# Mutations in a nanobody designed against an Arcticibacter lipoprotein

Target, a lipoprotein from Arcticibacter (possibly one domain of it): MNKSIYFLLLILFLFSGCYDKKKEQLLRKKEIELAQKEQQLILKEKTLQIKEQELTDRVKRLDSTQINPADTAIHIEALVGTWYARMTCIEASCPGSAIGDTKNEQWEIAYQNNVLLVKATVRGKLVRVYSGISTSRAIELAARPSVDQADASTRMLVRLQQNTSGKLMGSREIIRASDCKIIYALELSK

Starting nanobody, numbered sequentially rather than by an antibody scheme: EVQLQASGGGFVQPGGSLRLSCAASGAPLSSYSVGWFRQAPGKEREFVSAIMSGASGKHYYADSVKGRFTISRDNSKNTVYLQMNSLRAEDTATYYCAWWGRDSSGNLLLYWGQGTQVTVSS

Folding the sequences together gives this model.
């Protein structure tokens, strides 16, 4: 389709700079869309893993006296719902991040069985899925890297505690394979 | 358990100076990175300044305060300071100190102090 007539190649030479910039923008947009789809797939996989574990645990309870999973985690109803997450970078040894940078996300927090699931969205688009537990001392969450990302060893860890005003306060840490780190001070409010 | 006490706030005229202090108990300051944040009425909390843990101890400042504010630490008093000079009305806020570092298990711990009010008004 792009090569019908060579007479037009001289005219197309004048547009090559604009074409290159549009192509670069399109590639960046596709990269963002792929990352979003990867997070949706991670959510589906995690949901299925939790359902599979629930079925396995039910079979074990029917067979014998079993270990109660709730002994290590507690249900905190006040965590469930929609939160506004504000993140401020407080440490950065990785390129592309600077101390003082801010990010805002909407976090939907829910339980599936005894597992705490968090869907982080920006302008309605899923950007990250966290999973973890809530205990009497802290809320601990992790996000796994996408399996088709080049840096599969990247980890995202969240630790939060509820303060007296009903906010959740803590940190989000990103650890990359190169051992560089990015730490955000994290505040959630409803 | 780590506890942080921020102090040194008050009323000051534009162009004046204040020194904020944040004293810690329960852990040595030398093991932690420390920082200051502020929140004005009706605004979100924002970063002001930080000093990283370790021997190199890098200092960081928000653009709005560079050249006017200086962060420092005194490990012998387990206290971090924020010297605020050439104060402006827009510096009016509640100032919070924060300390962060790792425990022996590698968990990242972040502590917040109580706020101290700074009011810059003629």
């Amino acid at each position: 389709m792009n090569k019908s007539i060579y007479f037009l190649l001289l005219i197309l030479f004048l547009f090559s700079g604009c074409y290159d910039k549009k192509k670069e923008q399109l590639l960046r947009k596709k990269e963002i869309e792929l990352a979003q789809k990867e997070q949706q797939l991670i959510l589906k996989e995690k949901t299925l893993q939790i359902k599979e574990q629930e079925l396995t645990d039910r079979v074990k309870r029917l067979d014998s006296t079993q270990i109660n999973p709730a002994d290590t985690a507690i249900h905190i109803e006040a965590l469930v719902g929609t939160w506004y997450a504000r993140m401020t970078c407080i440490e950065a040894s990785c390129p592309g991040s600077a101390i003082g940078d801010t990010k805002n996300e909407q976090w939907e927090i829910a339980y599936q069985n005894n597992v705490l699931l968090v869907k982080a969205t920006v302008r309605g688009k899923l950007v990250r899925v966290y999973s973890g537990i809530s205990t009497s001392r802290a809320i601990e969450l992790a996000a796994r890297p996408s399996v088709d990302q080049a840096d599969a060893s990247t980890r995202m860890l969240v630790r939060l505690q509820q303060n007296t005003s009903g906010k959740l306060m803590g940190s989000r840490e990103i650890i990359r394979a190169s051992d560089c780190k990015i730490i955000y001070a994290l505040e959630l409010s409803k | 358990e780590v506890q942080l006490q921020a102090s040194g706030g008050g009323f000051v005229q534009p162009g004046g100076s204040l020194r904020l202090s944040c004293a810690a108990s329960g852990a040595p300051l030398s093991s932690y990175s420390v920082g200051w944040f502020r929140q004005a009425p009706g605004k979100e909390r924002e970063f002001v300044s930080a000093i990283m843990s370790g021997a190199s101890g890098k200092h960081y400042y928000a653009d709005s305060v560079k050249g006017r504010f200086t962060i420092s630490r005194d490990n012998s008093k387990n206290t971090v300071y924020l010297q605020m000079n050439s104060l402006r009305a827009e510096d009016t806020a509640t100032y919070y100190c924060a300390w962060w570092g790792r425990d022996s298990s590698g968990n990242l711990l972040l502590y917040w102090g109580q706020g101290t009010q700074v009011t810059v008004s003629s």

All structures here are computer models, and the effects on binding are predicted from them rather than measured.

## Round 1: S33Y

S33Y, in the nanobody's CDR1, is predicted to be strongly deleterious. In the parent, the best design so far, Ser33 hydrogen-bonds to Glu91 on a target strand. The tyrosine variant cannot be placed reliably on the target, possibly because the ring needs more room than this site offers.

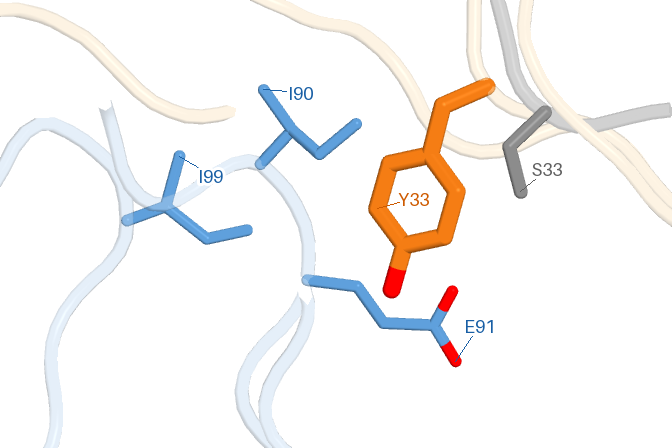
S33Y near target Ile90, Glu91 and Ile99, with the old side chain in gray, the new one in orange and target residues in blue. Throughout, dashed lines are the polar contacts of just the one model drawn; only those that persist from model to model count as bonds in the text.

## Round 2: S33I

With S33I, the nanobody is a far poorer predicted binder than the parent. Isoleucine has no hydroxyl to offer target Glu91, and no dependable binding mode emerges. Both its added bulk and the lost hydrogen bond could contribute.

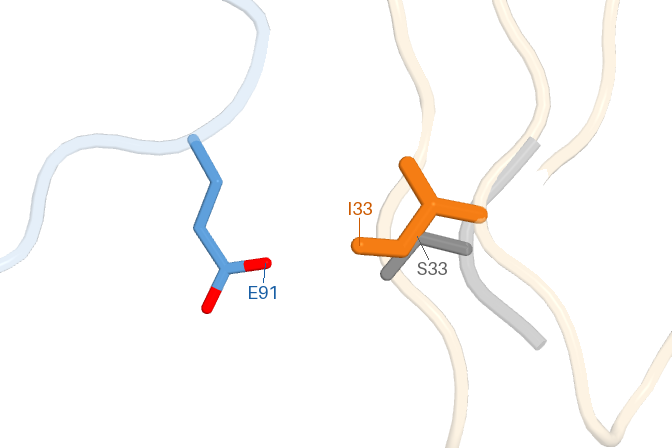
S33I beside target Glu91.

## Round 3: L108N

The CDR3 mutation L108N is predicted to destabilize the complex severely. Leu108 lies against target Ser171 and Ile183, both on strands, whereas the variant's position is uncertain. A polar amide is probably a poor substitute for leucine against the hydrocarbon side chain of Ile183.

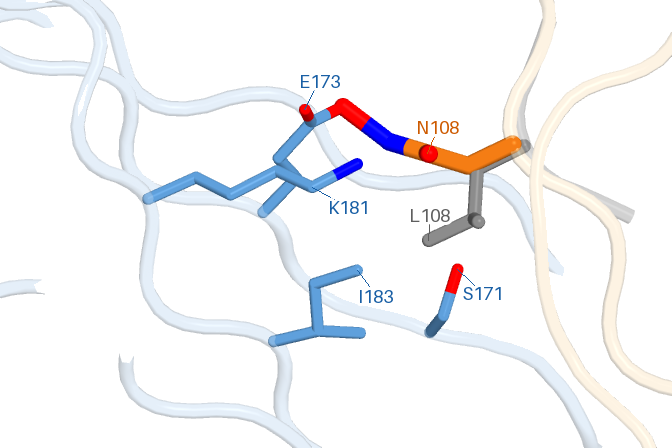
L108N with target Ser171, Glu173, Lys181 and Ile183.

## Round 4: S33T

S33T ranks far worse than the parent. Threonine retains a hydroxyl that could in principle reach target Glu91, yet the complex is poorly defined. Tyrosine, isoleucine and threonine are all larger than serine, which suggests that position 33 is limited by size.

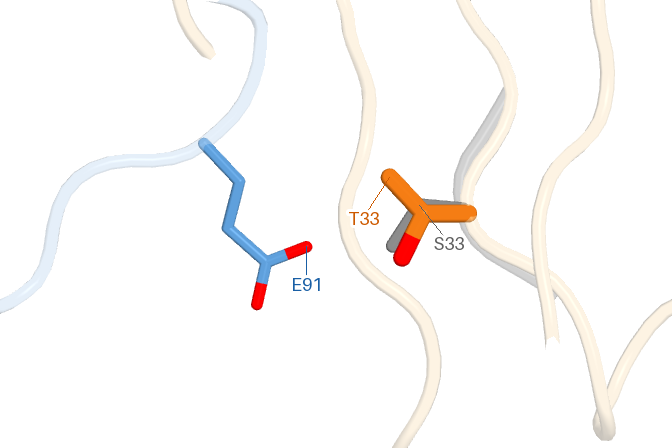
S33T next to target Glu91.

## Round 5: W100D

In CDR3, W100D is predicted to diminish binding sharply. Trp100 rests on target Ile90 and Glu91 and hydrogen-bonds to the latter. Aspartate removes the broad aromatic surface and would put a negative charge near the glutamate. Either change could explain why the variant has no credible placement.

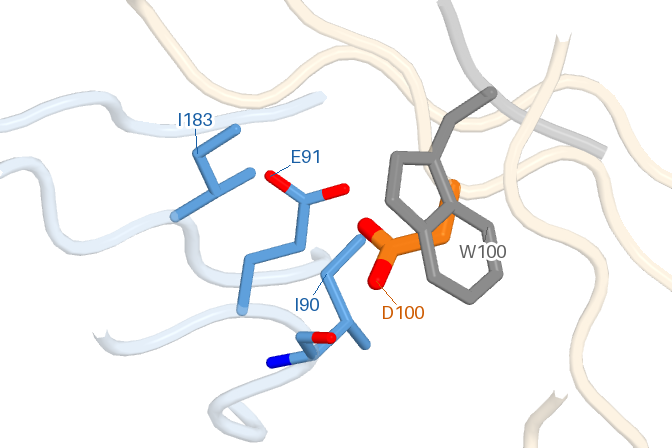
W100D overlaid on the parent's pose, with target Ile90, Glu91 and Ile183.

## Round 6: M52Y/R102S

Combining M52Y in CDR2 with R102S in CDR3 is predicted to be highly deleterious. In the parent, Met52 touches target Glu91, and Arg102 forms a salt bridge with target Glu173 while lying near the like-charged Lys181. Serine cannot make that bridge, and tyrosine is more rigid than methionine. The variant yields no reliable complex, and the two effects cannot be separated. The starting design remains the parent.

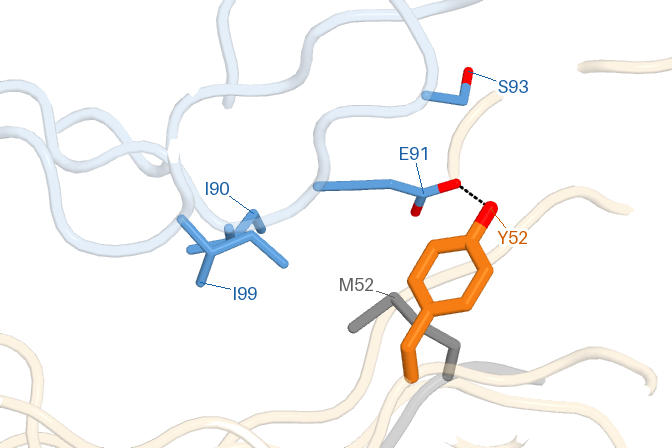
M52Y with target Ile90, Glu91, Ser93 and Ile99.

## Round 7: L108T

L108T is predicted to boost binding. Thr108 gives up leucine's contact with target Ser171 but keeps the one with Ile183, and it adds a hydrogen bond to Glu173. Unlike asparagine, threonine has a methyl group beside its polar group, which plausibly suits a site bordered by both nonpolar and acidic residues.

Elsewhere, framework Arg45 gains a salt bridge with target Glu187, and the nanobody's Trp100 shifts its hydrogen bond from target Glu91 to the backbone of Ile90. These changes may share in the gain. The L108T variant becomes the parent.

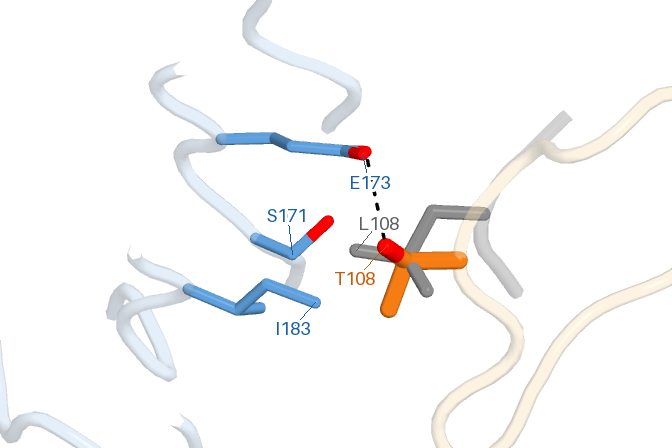
L108T with target Ser171, Glu173 and Ile183.

## Round 8: N107K

N107K, also in CDR3, gives a better predicted binder. Asn107 has no persistent contact with the target, and Lys107 comes close to target Arg159. Two positive charges would ordinarily repel, so the contacts do not explain the improvement. N107K is carried forward with L108T.

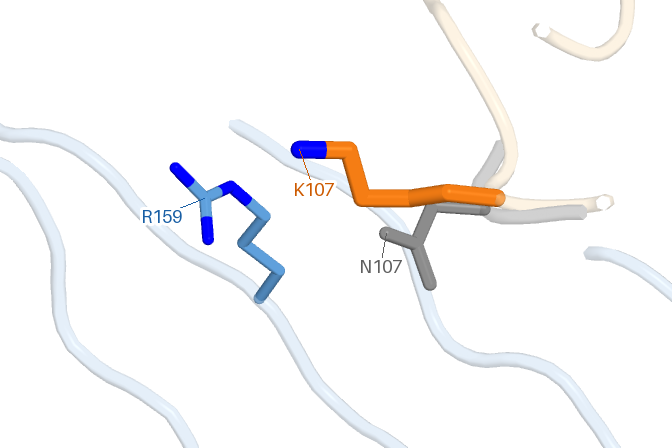
N107K near target Arg159.

## Round 9: T108H

T108H is predicted to be neutral. His108 stays against target Ile183 and hydrogen-bonds to Ser171 in place of Glu173. Meanwhile, the nanobody's Trp100 gains contact with target Glu91 and loses its bond to the Ile90 backbone. The exchanges appear to balance, suggesting that contact with Ile183 matters more than the choice of hydrogen-bond partner. The parent keeps Thr108.

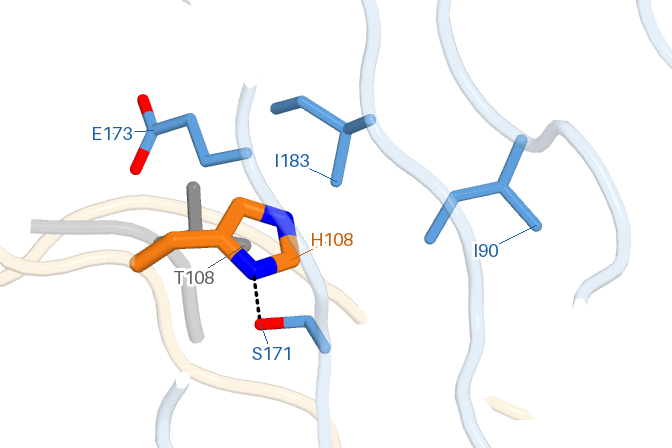
T108H with target Ile90, Ser171, Glu173 and Ile183.

## Round 10: L110T

Predicted binding is greatly diminished by L110T in CDR3. Leu110 covers Ala185, a small nonpolar residue on a target strand, while the threonine variant settles into no clear arrangement. A shorter, more polar side chain may leave this patch poorly filled.

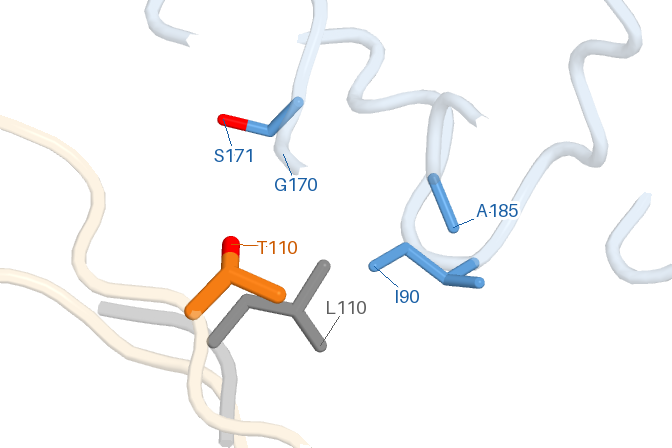
L110T with target Ile90, Gly170, Ser171 and Ala185.

## Round 11: R102D

R102D is predicted to destabilize the complex markedly. The parent's Arg102 pairs with target Glu173 and lies along Lys181. Although aspartate could attract the lysine, the variant cannot be positioned with confidence. Replacing a salt bridge to Glu173 with repulsion is a likely cause.

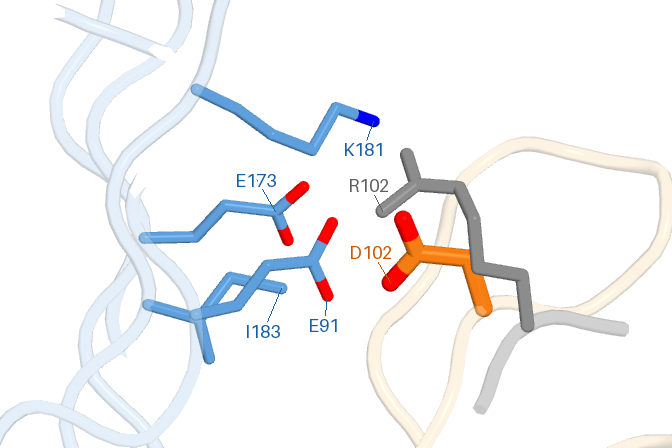
R102D overlaid on the parent's pose, with target Glu91, Glu173, Lys181 and Ile183.

## Round 12: R102N

R102N ranks worse than the parent, though less drastically than R102D. Asn102 hydrogen-bonds to target Lys181 but loses the link to Glu173, and framework Arg45 now sits near the like-charged target Lys167. Engaging Glu173 seems to be worth more than relieving the repulsion from Lys181, and Arg102 is retained.

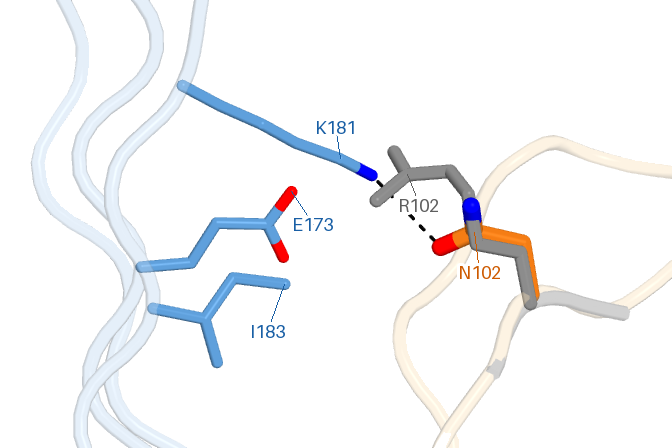
R102N with target Glu173, Lys181 and Ile183.

## Round 13: L110E

L110E makes a much poorer predicted binder. A carboxylate replaces the leucine over target Ala185, and the modelled complex becomes unreliable. Burying a charge against a nonpolar surface is costly, which fits the view that this site needs a hydrophobic side chain.

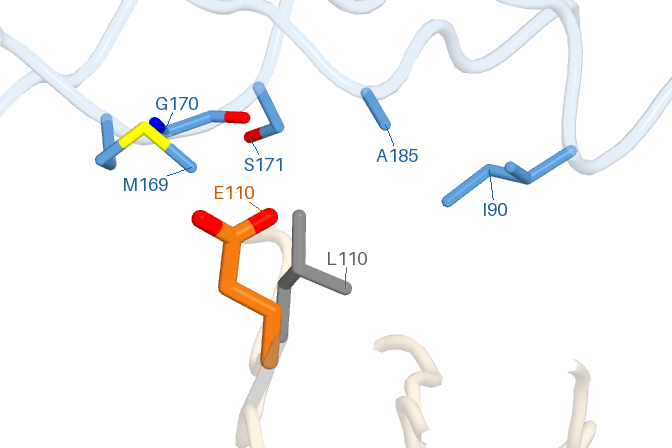
L110E overlaid on the parent's pose, with target Ile90, Met169, Gly170, Ser171 and Ala185.

## Round 14: L110I

The predicted effect of L110I is neutral. Ile110 preserves the contact with target Ala185 and also reaches Ile90 and Ser171, while the nanobody's Thr108 picks up contact with Ser171. These additions bring no clear benefit. Isoleucine probably serves because it matches leucine in size and hydrophobicity, and Leu110 stays in the parent.

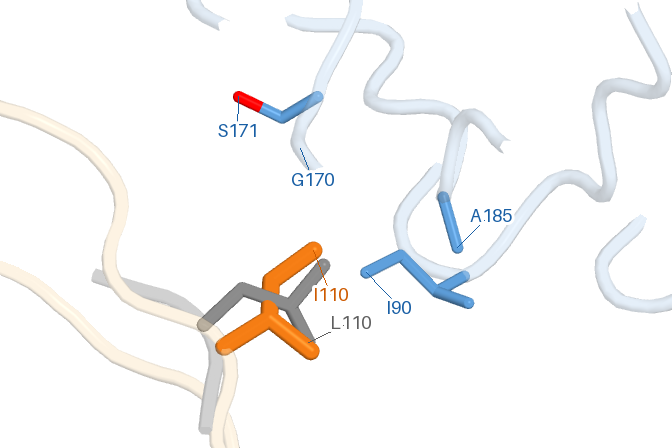
L110I with target Ile90, Gly170, Ser171 and Ala185.

## Round 15: V34A/T108V

Together, V34A in CDR1 and T108V in CDR3 are predicted to stabilize the complex. Neither valine nor alanine at position 34 makes a lasting target contact. Val108 remains against target Ile183 and lies against Glu173 without threonine's hydrogen bond. The nanobody's Trp100 also loses its bond to the backbone of target Ile90.

The hydroxyl at position 108 thus appears dispensable in this variant. Valine may suit the surface around Ile183, or Ala34 may act indirectly through the nanobody's fold, but neither mutation is tested alone. Both enter the parent.

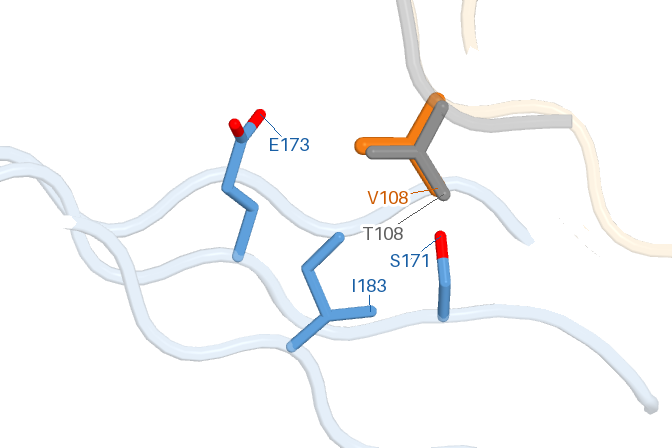
T108V with target Ser171, Glu173 and Ile183.

## Round 16: R102H/K107Y

The CDR3 pair R102H/K107Y ranks about level with the parent. His102 replaces the salt bridge to target Glu173 with a hydrogen bond and rests against both Glu173 and Lys181. Tyr107 removes the like-charge pairing with target Arg159 and spreads across Glu140, Leu157, Val158 and Arg159. Nearby, the nanobody's Val108 gains a backbone hydrogen bond to target Ser171, and its Leu109 meets Arg159.

The framework loses contacts, however: the Glu44 salt bridge and Arg45 backbone hydrogen bond to target Arg86, and the contact of Phe47 with target Thr88. These losses may offset the CDR3 gains. Neither mutation is adopted.

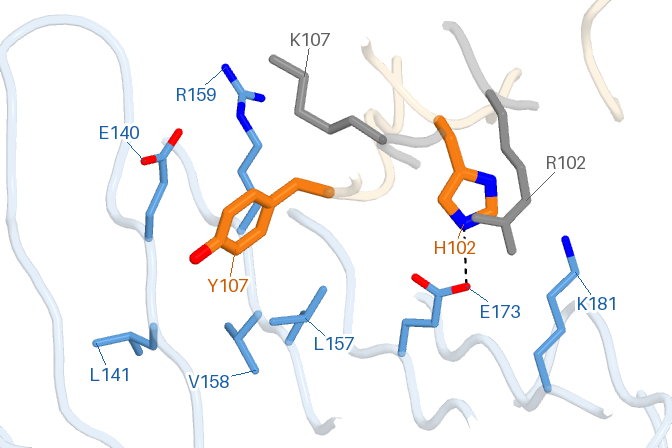
R102H/K107Y with target Glu140, Leu157, Val158, Arg159, Glu173 and Lys181.

## Round 17: L110W

L110W is predicted to be severely deleterious. Leu110 sits against target Gly170 and Ala185, and no trustworthy complex is obtained with tryptophan. The indole is probably too large for the space, so hydrophobicity alone seems insufficient here. The parent is unchanged.

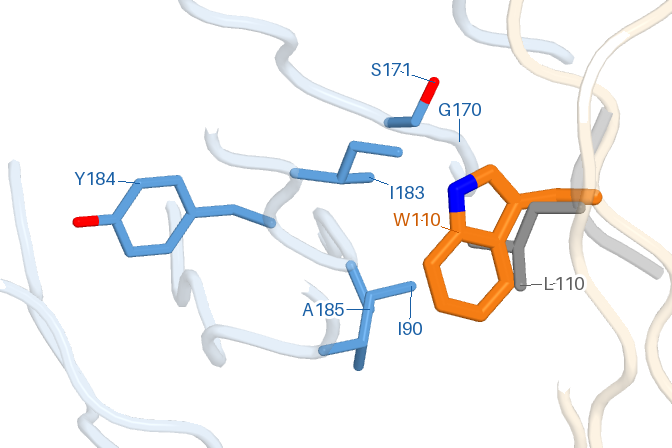
L110W overlaid on the parent's pose, with target Ile90, Gly170, Ser171, Ile183, Tyr184 and Ala185.

## The resulting design

The best design comes from round 15 and carries V34A/N107K/L108V relative to the start. It is a far better predicted binder than the starting nanobody, and its interface is modelled with confidence.

Final sequence: EVQLQASGGGFVQPGGSLRLSCAASGAPLSSYSAGWFRQAPGKEREFVSAIMSGASGKHYYADSVKGRFTISRDNSKNTVYLQMNSLRAEDTATYYCAWWGRDSSGKVLLYWGQGTQVTVSS

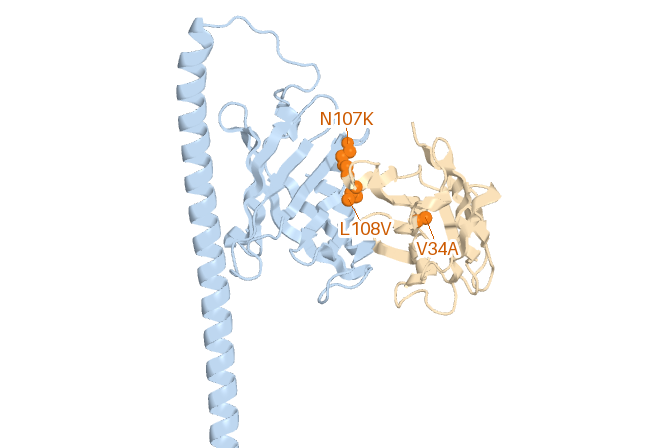
The final complex, with the target in pale blue, the nanobody in pale orange and the side chains that differ from the start as orange spheres.

## What the predictions favor against this target

The predictions favor nonpolar coverage of the target's strands, supplemented by salt bridges. In CDR3, Trp100 covers target Ile90 and should not give way to aspartate. Position 110 needs a medium-sized aliphatic residue, leucine or isoleucine, over target Ala185, and threonine, glutamate and tryptophan are all disfavored. Position 108 does best with a compact side chain against target Ile183. Threonine improves on leucine, histidine matches threonine, and valine with Ala34 ranks highest, whereas asparagine should be avoided.

Position 102 favors a residue that engages target Glu173. Arginine does so, as does histidine when accompanied by Tyr107, while asparagine and especially aspartate rank worse. Lysine is preferred to asparagine at position 107, for reasons the contacts leave open. Position 33 is best left as serine, since every larger replacement tried ranks far worse, although its bond to target Glu91 is not a steady feature of the final model.

Outside CDR3, the nanobody's Phe37 and Phe47 cover target Thr88, with Phe37 also meeting Ile90. Phe47, Met52 and Tyr60 gather around the target's loop residue Ile99, Trp112 lies against target Met169, and Glu44 and Arg45 hold target Arg86. None of these positions is mutated alone, so their importance is inferred from the models. Added contacts do not by themselves improve predicted binding, and gains in CDR3 are most likely to help when these framework contacts are preserved.